# Designing a minibinder for GDP-mannose 4,6-dehydratase

The binder covers a patch of helices and loops on GDP-mannose 4,6-dehydratase from Candidatus Lokiarchaeota archaeon, where hydrophobic side chains lie among charged and polar ones.

Target sequence: MKILITGSSGFIGSALKRLLEEKGIEVIPFDIKESTLDDVRDFSALQSKVLGINGIIHLAAVSRVKIAHENPLECVNTNIGGMINVLESARLIHTDNNYPWVIFGSSREVYGESPILPVNELSTRKAINVYGVSKLSGEELCKVYSENYGLKVRVLRFSNVYTGKNDHLDRVIPKFILQAFNKEDLVINGTGEEIFDFTYIDDTIQGIWCCIQEIEKNIHLFDDFNISTGVPISLKQLADTIIKKTRSKSTVEFTKPRSYDVNKFYANPSKAIKILGFLPKVMLDEGINLSIAKLKRESS

Starting binder sequence: MKEFHLKGLNYEELVEVYTQITEAASDGDDVEIYYPKGDGFESEKSQQYREYLLKQAFPDNEFELVEED

Structure prediction before any mutation:
């Protein structure tokens, strides 16, 4: 089996590549960090890499809400332009053997500020920021390409994925851990009552692997899944946990909320459990322990 | 009931066993899970949460957790 991963040098993409290679799967990497020619905005570059593949796992994106807010044109060109290039590349080589399929790494940000929690896959999608709109547009393109052109497509919605290794250090978990290590106050942009569904990277990778197995077995064209723990954690609870586990003297400080942030989200993962056999293994306490250990080794 | 034993497994092995558990549940089998005393992902709290998730996904199946030494 041969799989192309866009965003193969990101923290999700590199961990996924390693897992798939351990399982004997040939991975075609595609990431601008490895080659300036590996740009999802370049349709010809994608076309040169897709011959003979079984599937595309599309992870390449402007992947942070703040960066997308600050750079909306880049976000749209990369996330929407890249998505259509992936889908069109797959469509043009699609054959009677139902290859290639597409798995799209989407985001809980497509749901926006849901009035009902936990969020299931039937909940209204109503993005509140440029990043969320870009991912929602990608999902709609996935659905149209699947239904109108017969591609097998799965949409996976990730939520606050963290690891400690190769993580973006402005994300709340690695940021708080480093602030605690440096004896700095942990700064919450908001009240601390904000709720998130934090998903340790190993569970995210397991969810993608389960999806690969499902899309290989099933003939139905389109489906979507929340890939997360379904455990609501407040930012105050997170900060307190990190202070305790690092044994830091740090305290929590509150600042102005950002207008483009979703305040509360946690998912219902039951569809992924039932259909994909996905089951989250790493709860927050263990995930934070693992993240602290990884950050200590990298910063020593 | 189909029995599954978690003692001594690393994370990769746990993923494979939980895949087998969800397959058994999808086939309509009742499932009994033997877990060790421990911390982290093997802790009683984590196992109880996974049991809750399995019951939500497969409401017609029986799931039993059994702690072993």
């Amino acid at each position: 089996m041969k799989i192309l991963i866009t965003g193969s040098s990101g923290f999700i993409g590199s961990a996924l590549k390693r897992l798939l290679e351990e399982k004997g799967i040939e991975v075609i990497p595609f990431d601008i960090k490895e080659s300036t020619l590996d740009d999802v905005r370049d349709f010809s570059a994608l076309q040169s890499k897709v011959l003979g593949i079984n599937g595309i796992i599309h992870l390449a994106a402007v992947s942070r809400v703040k960066i997308a807010h600050e750079n909306p044109l880049e976000c749209v060109n990369t996330n929407i332009g890249g998505m259509i290039n992936v889908l069109e590349s797959a469509r043009l080589i699609h054959t009677d053997n139902n290859y290639p399929w597409v798995i799209f790494g989407s985001s809980r940000e497509v749901y926006g500020e849901s009035p009902i929690l936990p969020v299931n896959e039937l909940s209204t999608r109503k993005a509140i920021n440029v990043y969320g709109v870009s991912k929602l547009s990608g999902e709609e393109l996935c659905k149209v390409y699947s239904e109108n052109y017969g591609l097998k497509v799965r949409v996976l919605r990730f939520s606050n994925v963290y690891t400690g290794k190769n993580d973006h250090l402005d994300r709340v978990i690695p940021k708080f851990i480093l602030q605690a290590f440096n004896k700095e106050d942990l700064v919450i942009n908001g009240t601390g009552e904000e709720i998130f569904d934090f998903t340790y990277i190993d569970d995210t990778i397991q969810g993608i692997w389960c999806c690969i197995q499902e899309i290989e077995k099933n003939i139905h064209l389109f489906d979507d899944f929340n890939i997360s723990t379904g455990v609501p954690i407040s930012l105050k609870q997170l900060a307190d946990t990190i202070i305790k586990k690092t044994r830091s003297k740090s305290t929590v400080e509150f600042t102005k909320p950002r207008s483009y942030d979703v305040n509360k989200f946690y998912a219902n993962p039951s569809k992924a459990i039932k259909i994909l056999g996905f089951l989250p293994k790493v709860m927050l306490d263990e995930g934070i322990n693992l993240s602290i250990a990884k950050l200590k080794r990298e910063s020593s | 009931m189909k029995e599954f034993h978690l003692k001594g497994l690393n994370y990769e092995e746990l993923v494979e066993v939980y895949t087998q558990i969800t397959e058994a549940a999808s086939d309509g089998d009742d499932v009994e899970i033997y877990y060790p005393k421990g911390d982290g992902f093997e802790s009683e709290k984590s196992q109880q949460y996974r049991e809750y998730l399995l019951k939500q996904a497969f409401p017609d199946n029986e799931f039993e957790l059994v702690e072993e030494d």

The binder has 69 residues, so residues numbered 200 or higher belong to the target. Each candidate is made from the running best, initially the starting design, and compared with it. All structures and binding outcomes here are computed estimates that still need testing by experiment.

## The second helix and its neighbours

Problem: If Tyr18Ile + Ala57Leu were made, would you expect a stronger or weaker binder?

Solution: Weaker, by prediction. Tyr18, in the binder's first helix, rests against Leu279 and Lys281, while Ala57, in the second, meets Ile273 and Lys274. Leucine may crowd the alanine's site, or isoleucine may lack the ring's reach, but the candidate cannot be placed reliably enough to tell.

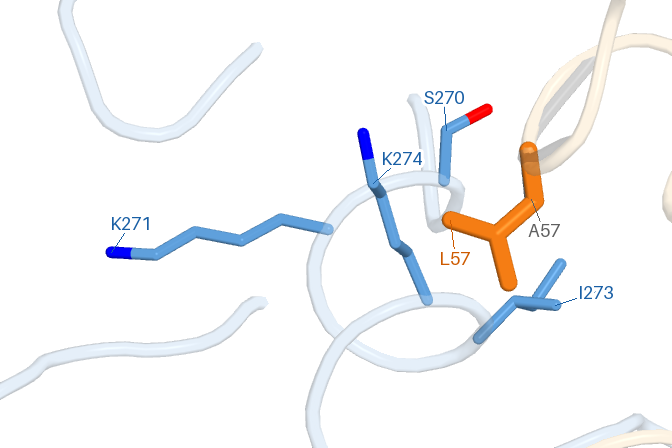
Ala57Leu is overlaid on the earlier pose, with the old side chain gray, the new one orange and target residues, including Ile273 and Lys274, blue. Here and below, any dashes link polar atoms that lie close in one sampled model; the discussion ignores those that don't recur across predictions.

Problem: Would Arg50Gln + Leu54Val strengthen the binder's modelled grip?

Solution: No, it weakens the predicted grip. Both original second-helix residues touch Leu279, and Arg50 also hydrogen-bonds to the backbone of Pro280 and Lys281. Shorter side chains may not reach this loop, although their placement is uncertain.

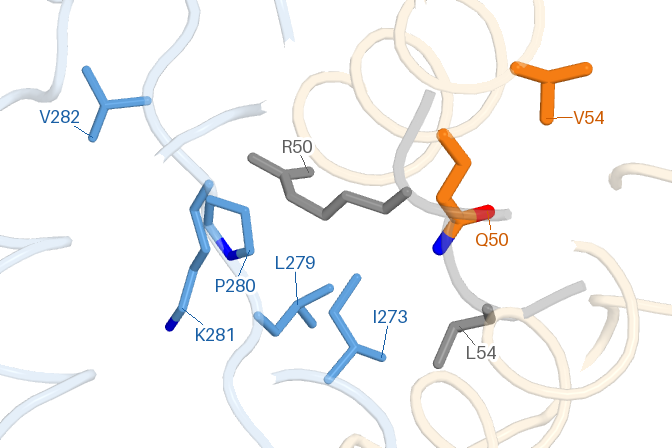
Arg50Gln + Leu54Val is shown beside target Leu279, Pro280 and Lys281.

Problem: Does Arg50Glu + Leu53Trp make this a weaker binder in the predictions?

Solution: Yes, it is predicted weaker. Leu53 nestles among Pro269, Ile273, Leu279 and Pro280, where tryptophan may be too bulky. Glutamate cannot donate arginine's hydrogen bonds. Without a dependable pose, both explanations remain inferences.

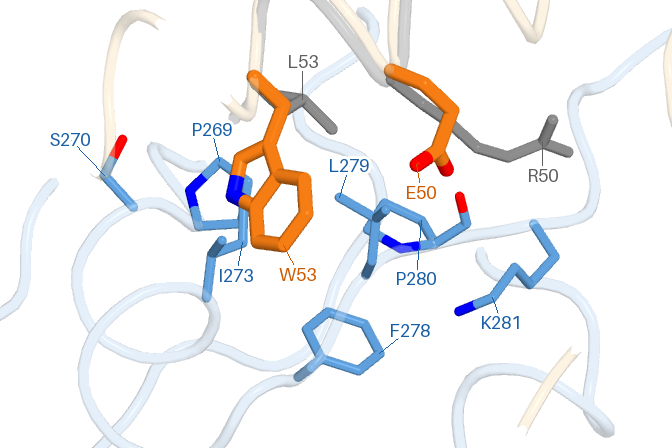
Arg50Glu + Leu53Trp is overlaid on the earlier pose near target Ile273, Leu279 and Lys281.

Problem: Suppose someone swapped in Leu14Phe + Ala57Glu. Would that upgrade predicted binding?

Solution: No, it is a large computed downgrade, with no trustworthy pose. Leu14, in the first helix, only grazes Lys281, so its contacts explain little. Position 57 may lack room for glutamate, despite the positive Lys274 nearby.

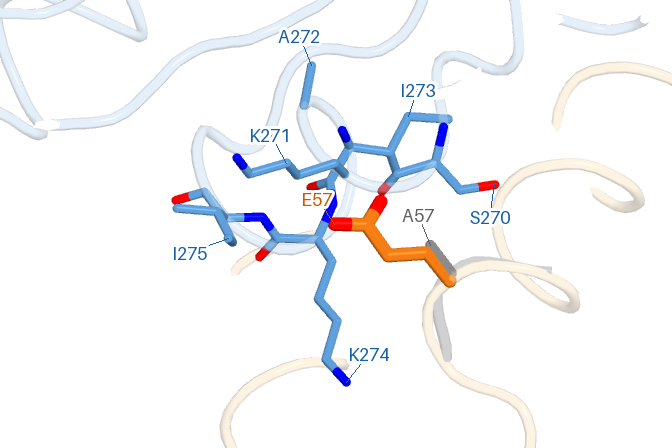
Ala57Glu is overlaid on the earlier pose beside target Ile273 and Lys274.

Problem: Could Phe41Asn + Arg50Trp cost the binder some of its modelled grip?

Solution: Yes, the predicted grip loosens, and the starting design remains the running best. Phe41, in a binder loop, merely brushes Lys281 and Glu286. Rigid tryptophan may fail to reproduce Arg50's bonds to the target backbone, though the new arrangement is unresolved.

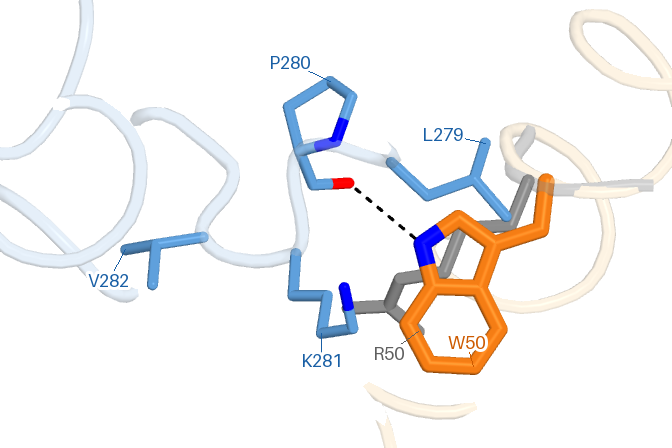
Arg50Trp is shown with target Leu279, Pro280, Lys281 and Val282.

## The surface around target Asp202 and Lys281

Problem: If Val15Phe + Thr19Asp were made, would you expect a stronger or weaker binder?

Solution: Much stronger, by prediction, and both first-helix edits are carried forward. Val15 touches only Gln206, whereas Phe15 also reaches Asp202, Lys281 and Val282. Thr19 has no lasting partner, but Asp19 hydrogen-bonds to Gln206 and forms a salt bridge with Lys281. Nearby, Tyr11 trades its hydrogen bond to Asp203 for one to Asp202, and both it and Arg50 stop leaning on Lys281. Broader packing and charge pairing probably help, but their shares cannot be separated.

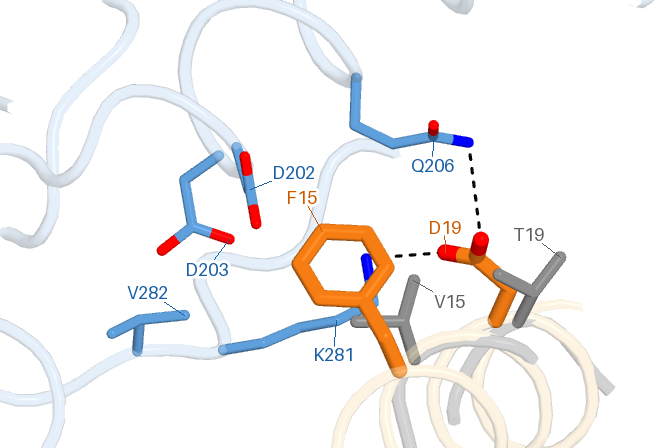
Val15Phe + Thr19Asp is shown near target Asp202, Gln206 and Lys281, with the old binder overlaid on the new pose.

Problem: Would Tyr11Phe + Phe41Tyr strengthen the computed hold on the target?

Solution: No, it greatly weakens the predicted hold. Phe11 stays against Val282 and Leu290 but lacks the hydroxyl that bonds to Asp202. In the running best, Phe41 lies against Lys281, Val282 and Glu286, whereas Tyr41 only skims Glu286. Removing one hydroxyl and adding the other could each be costly.

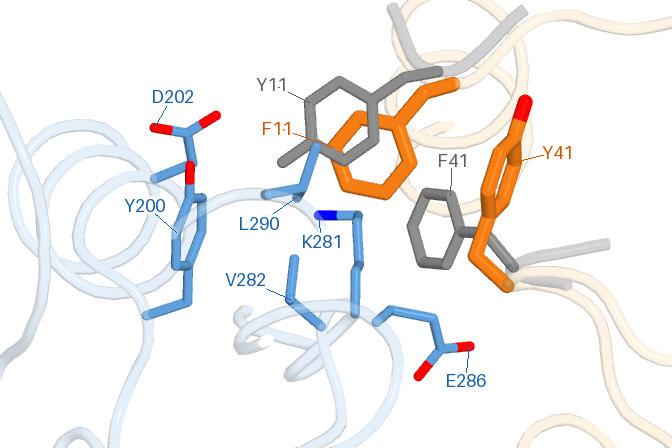
Tyr11Phe + Phe41Tyr is shown with target Asp202, Val282, Glu286 and Leu290.

Problem: Does Tyr18His + Asp19Thr make this a weaker binder in the predictions?

Solution: Yes, it is predicted far weaker, and its placement is unclear. Neutral threonine cannot keep Asp19's salt bridge with Lys281, and histidine offers that lysine a smaller ring than Tyr18 does. Either loss could contribute.

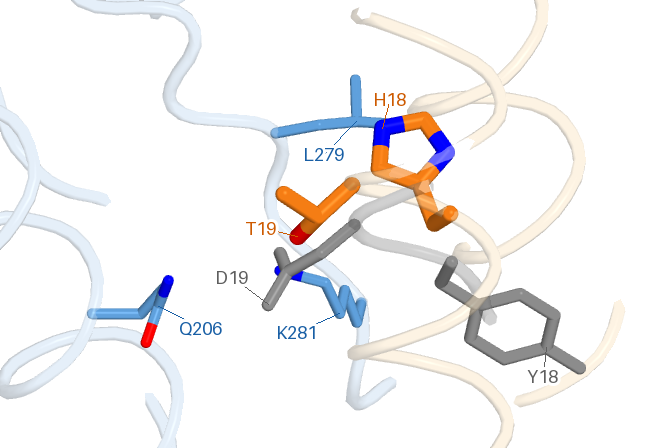
Tyr18His + Asp19Thr is overlaid on the earlier pose near target Gln206, Leu279 and Lys281.

Problem: Suppose someone swapped in Phe41Leu + Arg50Leu. Would that upgrade modelled binding?

Solution: No, it is a steep predicted downgrade. The edits remove the ring lying against Lys281, Val282 and Glu286, and the long side chain touching Leu279. Hydrophobic character alone may be insufficient, though no reliable pose shows what the leucines do.

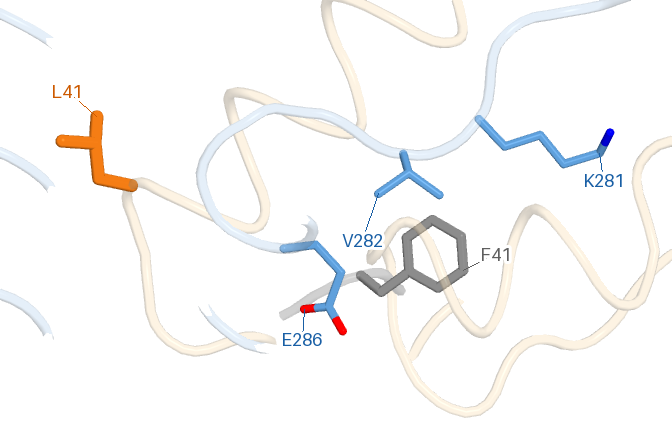
Phe41Leu is overlaid on the earlier pose beside target Lys281, Val282 and Glu286.

Problem: Could Phe15Tyr + Phe41Gly cost the binder some of its computed grip?

Solution: Yes, the predicted grip loosens. Tyr15 gains hydrogen bonds to Asp203 but leaves Val282, and Thr22 gains one to the backbone of Gly277. Gly41, lacking a side chain, scarcely reaches Glu286. The lost packing seems to outweigh the added bonds.

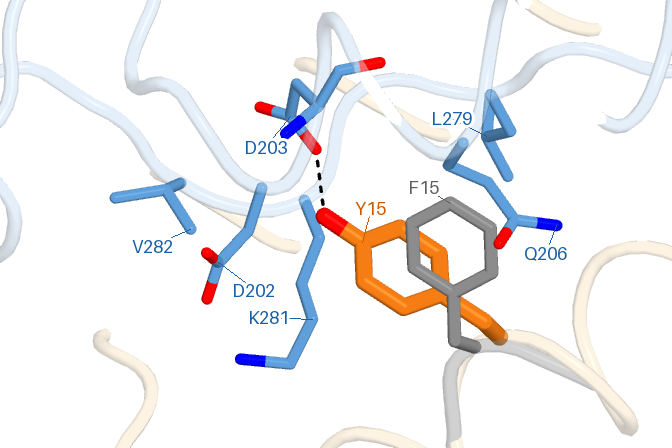
Phe15Tyr is shown near target Asp202, Asp203 and Gln206, with the old binder overlaid on the new pose.

Problem: If Phe15Tyr + Arg50Ile were made, would you expect a stronger or weaker binder?

Solution: Much weaker, by prediction. Tyrosine adds a polar group to Phe15's packing site, while short, branched isoleucine replaces Arg50 beside Leu279. The pose is uncertain, so neither edit can be singled out.

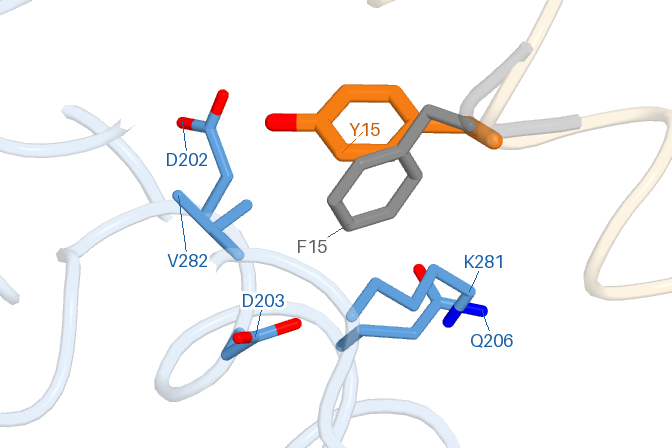
Phe15Tyr is overlaid on the earlier pose near target Asp203, Gln206 and Val282.

Problem: Would Tyr11Gln + Phe15Leu strengthen the binder's modelled grip?

Solution: No, it sharply weakens the predicted grip. Gln11 keeps none of Tyr11's contacts with Asp202, Val282 and Leu290, and Leu15 retains only Lys281. Asp19 also loses its bond to Gln206, and Tyr18 and Phe41 shed contacts, suggesting that the replaced rings help seat their neighbours.

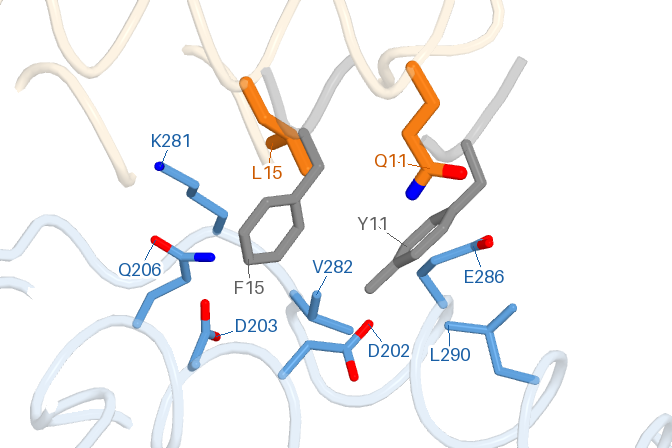
Tyr11Gln + Phe15Leu is shown with target Asp202, Lys281, Val282 and Leu290.

Problem: Does Phe15Val + Tyr18Val make this a weaker binder in the predictions?

Solution: Yes, it is predicted weaker. Val18 keeps Lys281 and adds Leu279, but Val15 gives up Asp202, Gln206 and Val282, and Tyr11 slips off Leu290. The contacts point toward position 15, though the paired edits prevent a firm conclusion.

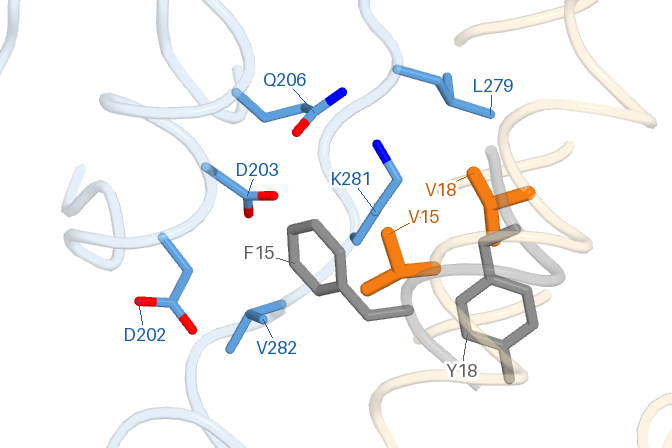
Phe15Val + Tyr18Val is shown with target Gln206, Leu279 and Lys281.

## The rim and the binder loop

Problem: Suppose someone swapped in Ser26Met + Asp39Glu. Would that upgrade modelled binding?

Solution: Yes, it is a large predicted upgrade and becomes the running best. Ser26 has no steady partner, while the longer, nonpolar Met26 reaches from the first helix to Gly277. Loop position 39 makes no lasting target contact before or after. Elsewhere, Lys45 meets Met283, Arg50 regains Lys281 and Tyr11 leaves Val282. Methionine covering the backbone at a glycine is a plausible benefit, but an indirect effect of Glu39 remains possible.

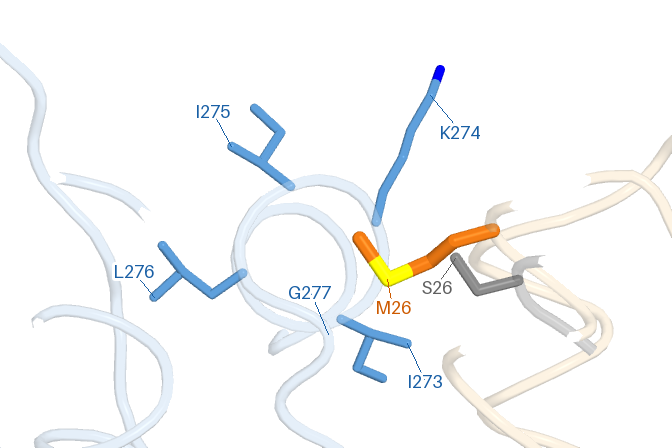
Ser26Met is shown beside target Ile275, Leu276 and Gly277.

Problem: Could Gly38Glu + Phe41Leu cost the binder some of its computed grip?

Solution: Yes, the predicted grip loosens, so neither edit is kept. Loop position 38 has no steady target partner either way. Leu41 only grazes Glu286, giving up the ring's packing with Lys281 and Val282, while Lys45 and Arg50 lose their recent gains. New hydrogen bonds from Ser46 to Glu286 and from Tyr49 to the Gly230 backbone apparently do not compensate.

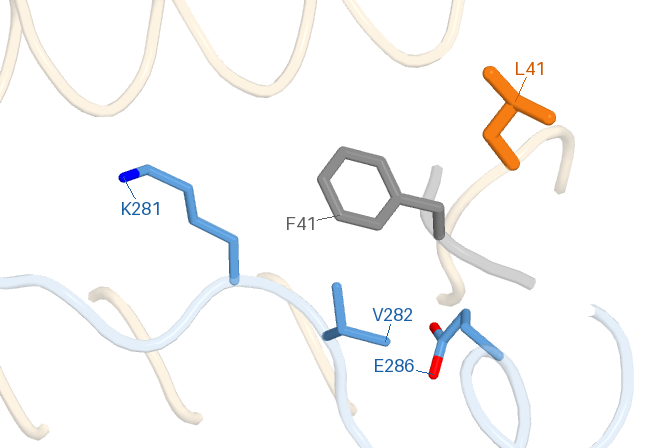
Phe41Leu is shown with target Lys281, Val282 and Glu286.

## The whole interface

The overall best design carries Val15Phe + Thr19Asp + Ser26Met + Asp39Glu. It is predicted to bind far better than the start, with a confidently modelled interface.

Final binder sequence: MKEFHLKGLNYEELFEVYDQITEAAMDGDDVEIYYPKGEGFESEKSQQYREYLLKQAFPDNEFELVEED

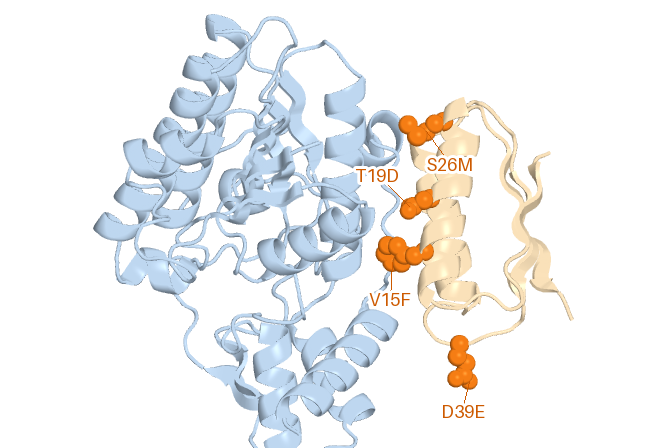
The final complex shows the target in pale blue and the binder in pale orange, with side chains that differ from the start as orange spheres.

The predictions favor a binder that surrounds target Lys281 with the rings of Phe15, Tyr18 and Phe41 and the negative charge of Asp19. They also favor Tyr11, whose hydroxyl bonds to Asp202, and a long nonpolar side chain at position 26 over Gly277, tested only alongside Glu39. In the second helix, they favor keeping Arg50 to bond with the target backbone, leucines at 53 and 54 against Leu279, and small Ala57 beside Ile273.

Because every edit comes paired, these individual preferences are inferred. The predictions discourage replacing Arg50, enlarging positions 53 or 57, neutralizing Asp19, shrinking the aromatic residues, or trading their packing for extra hydrogen bonds.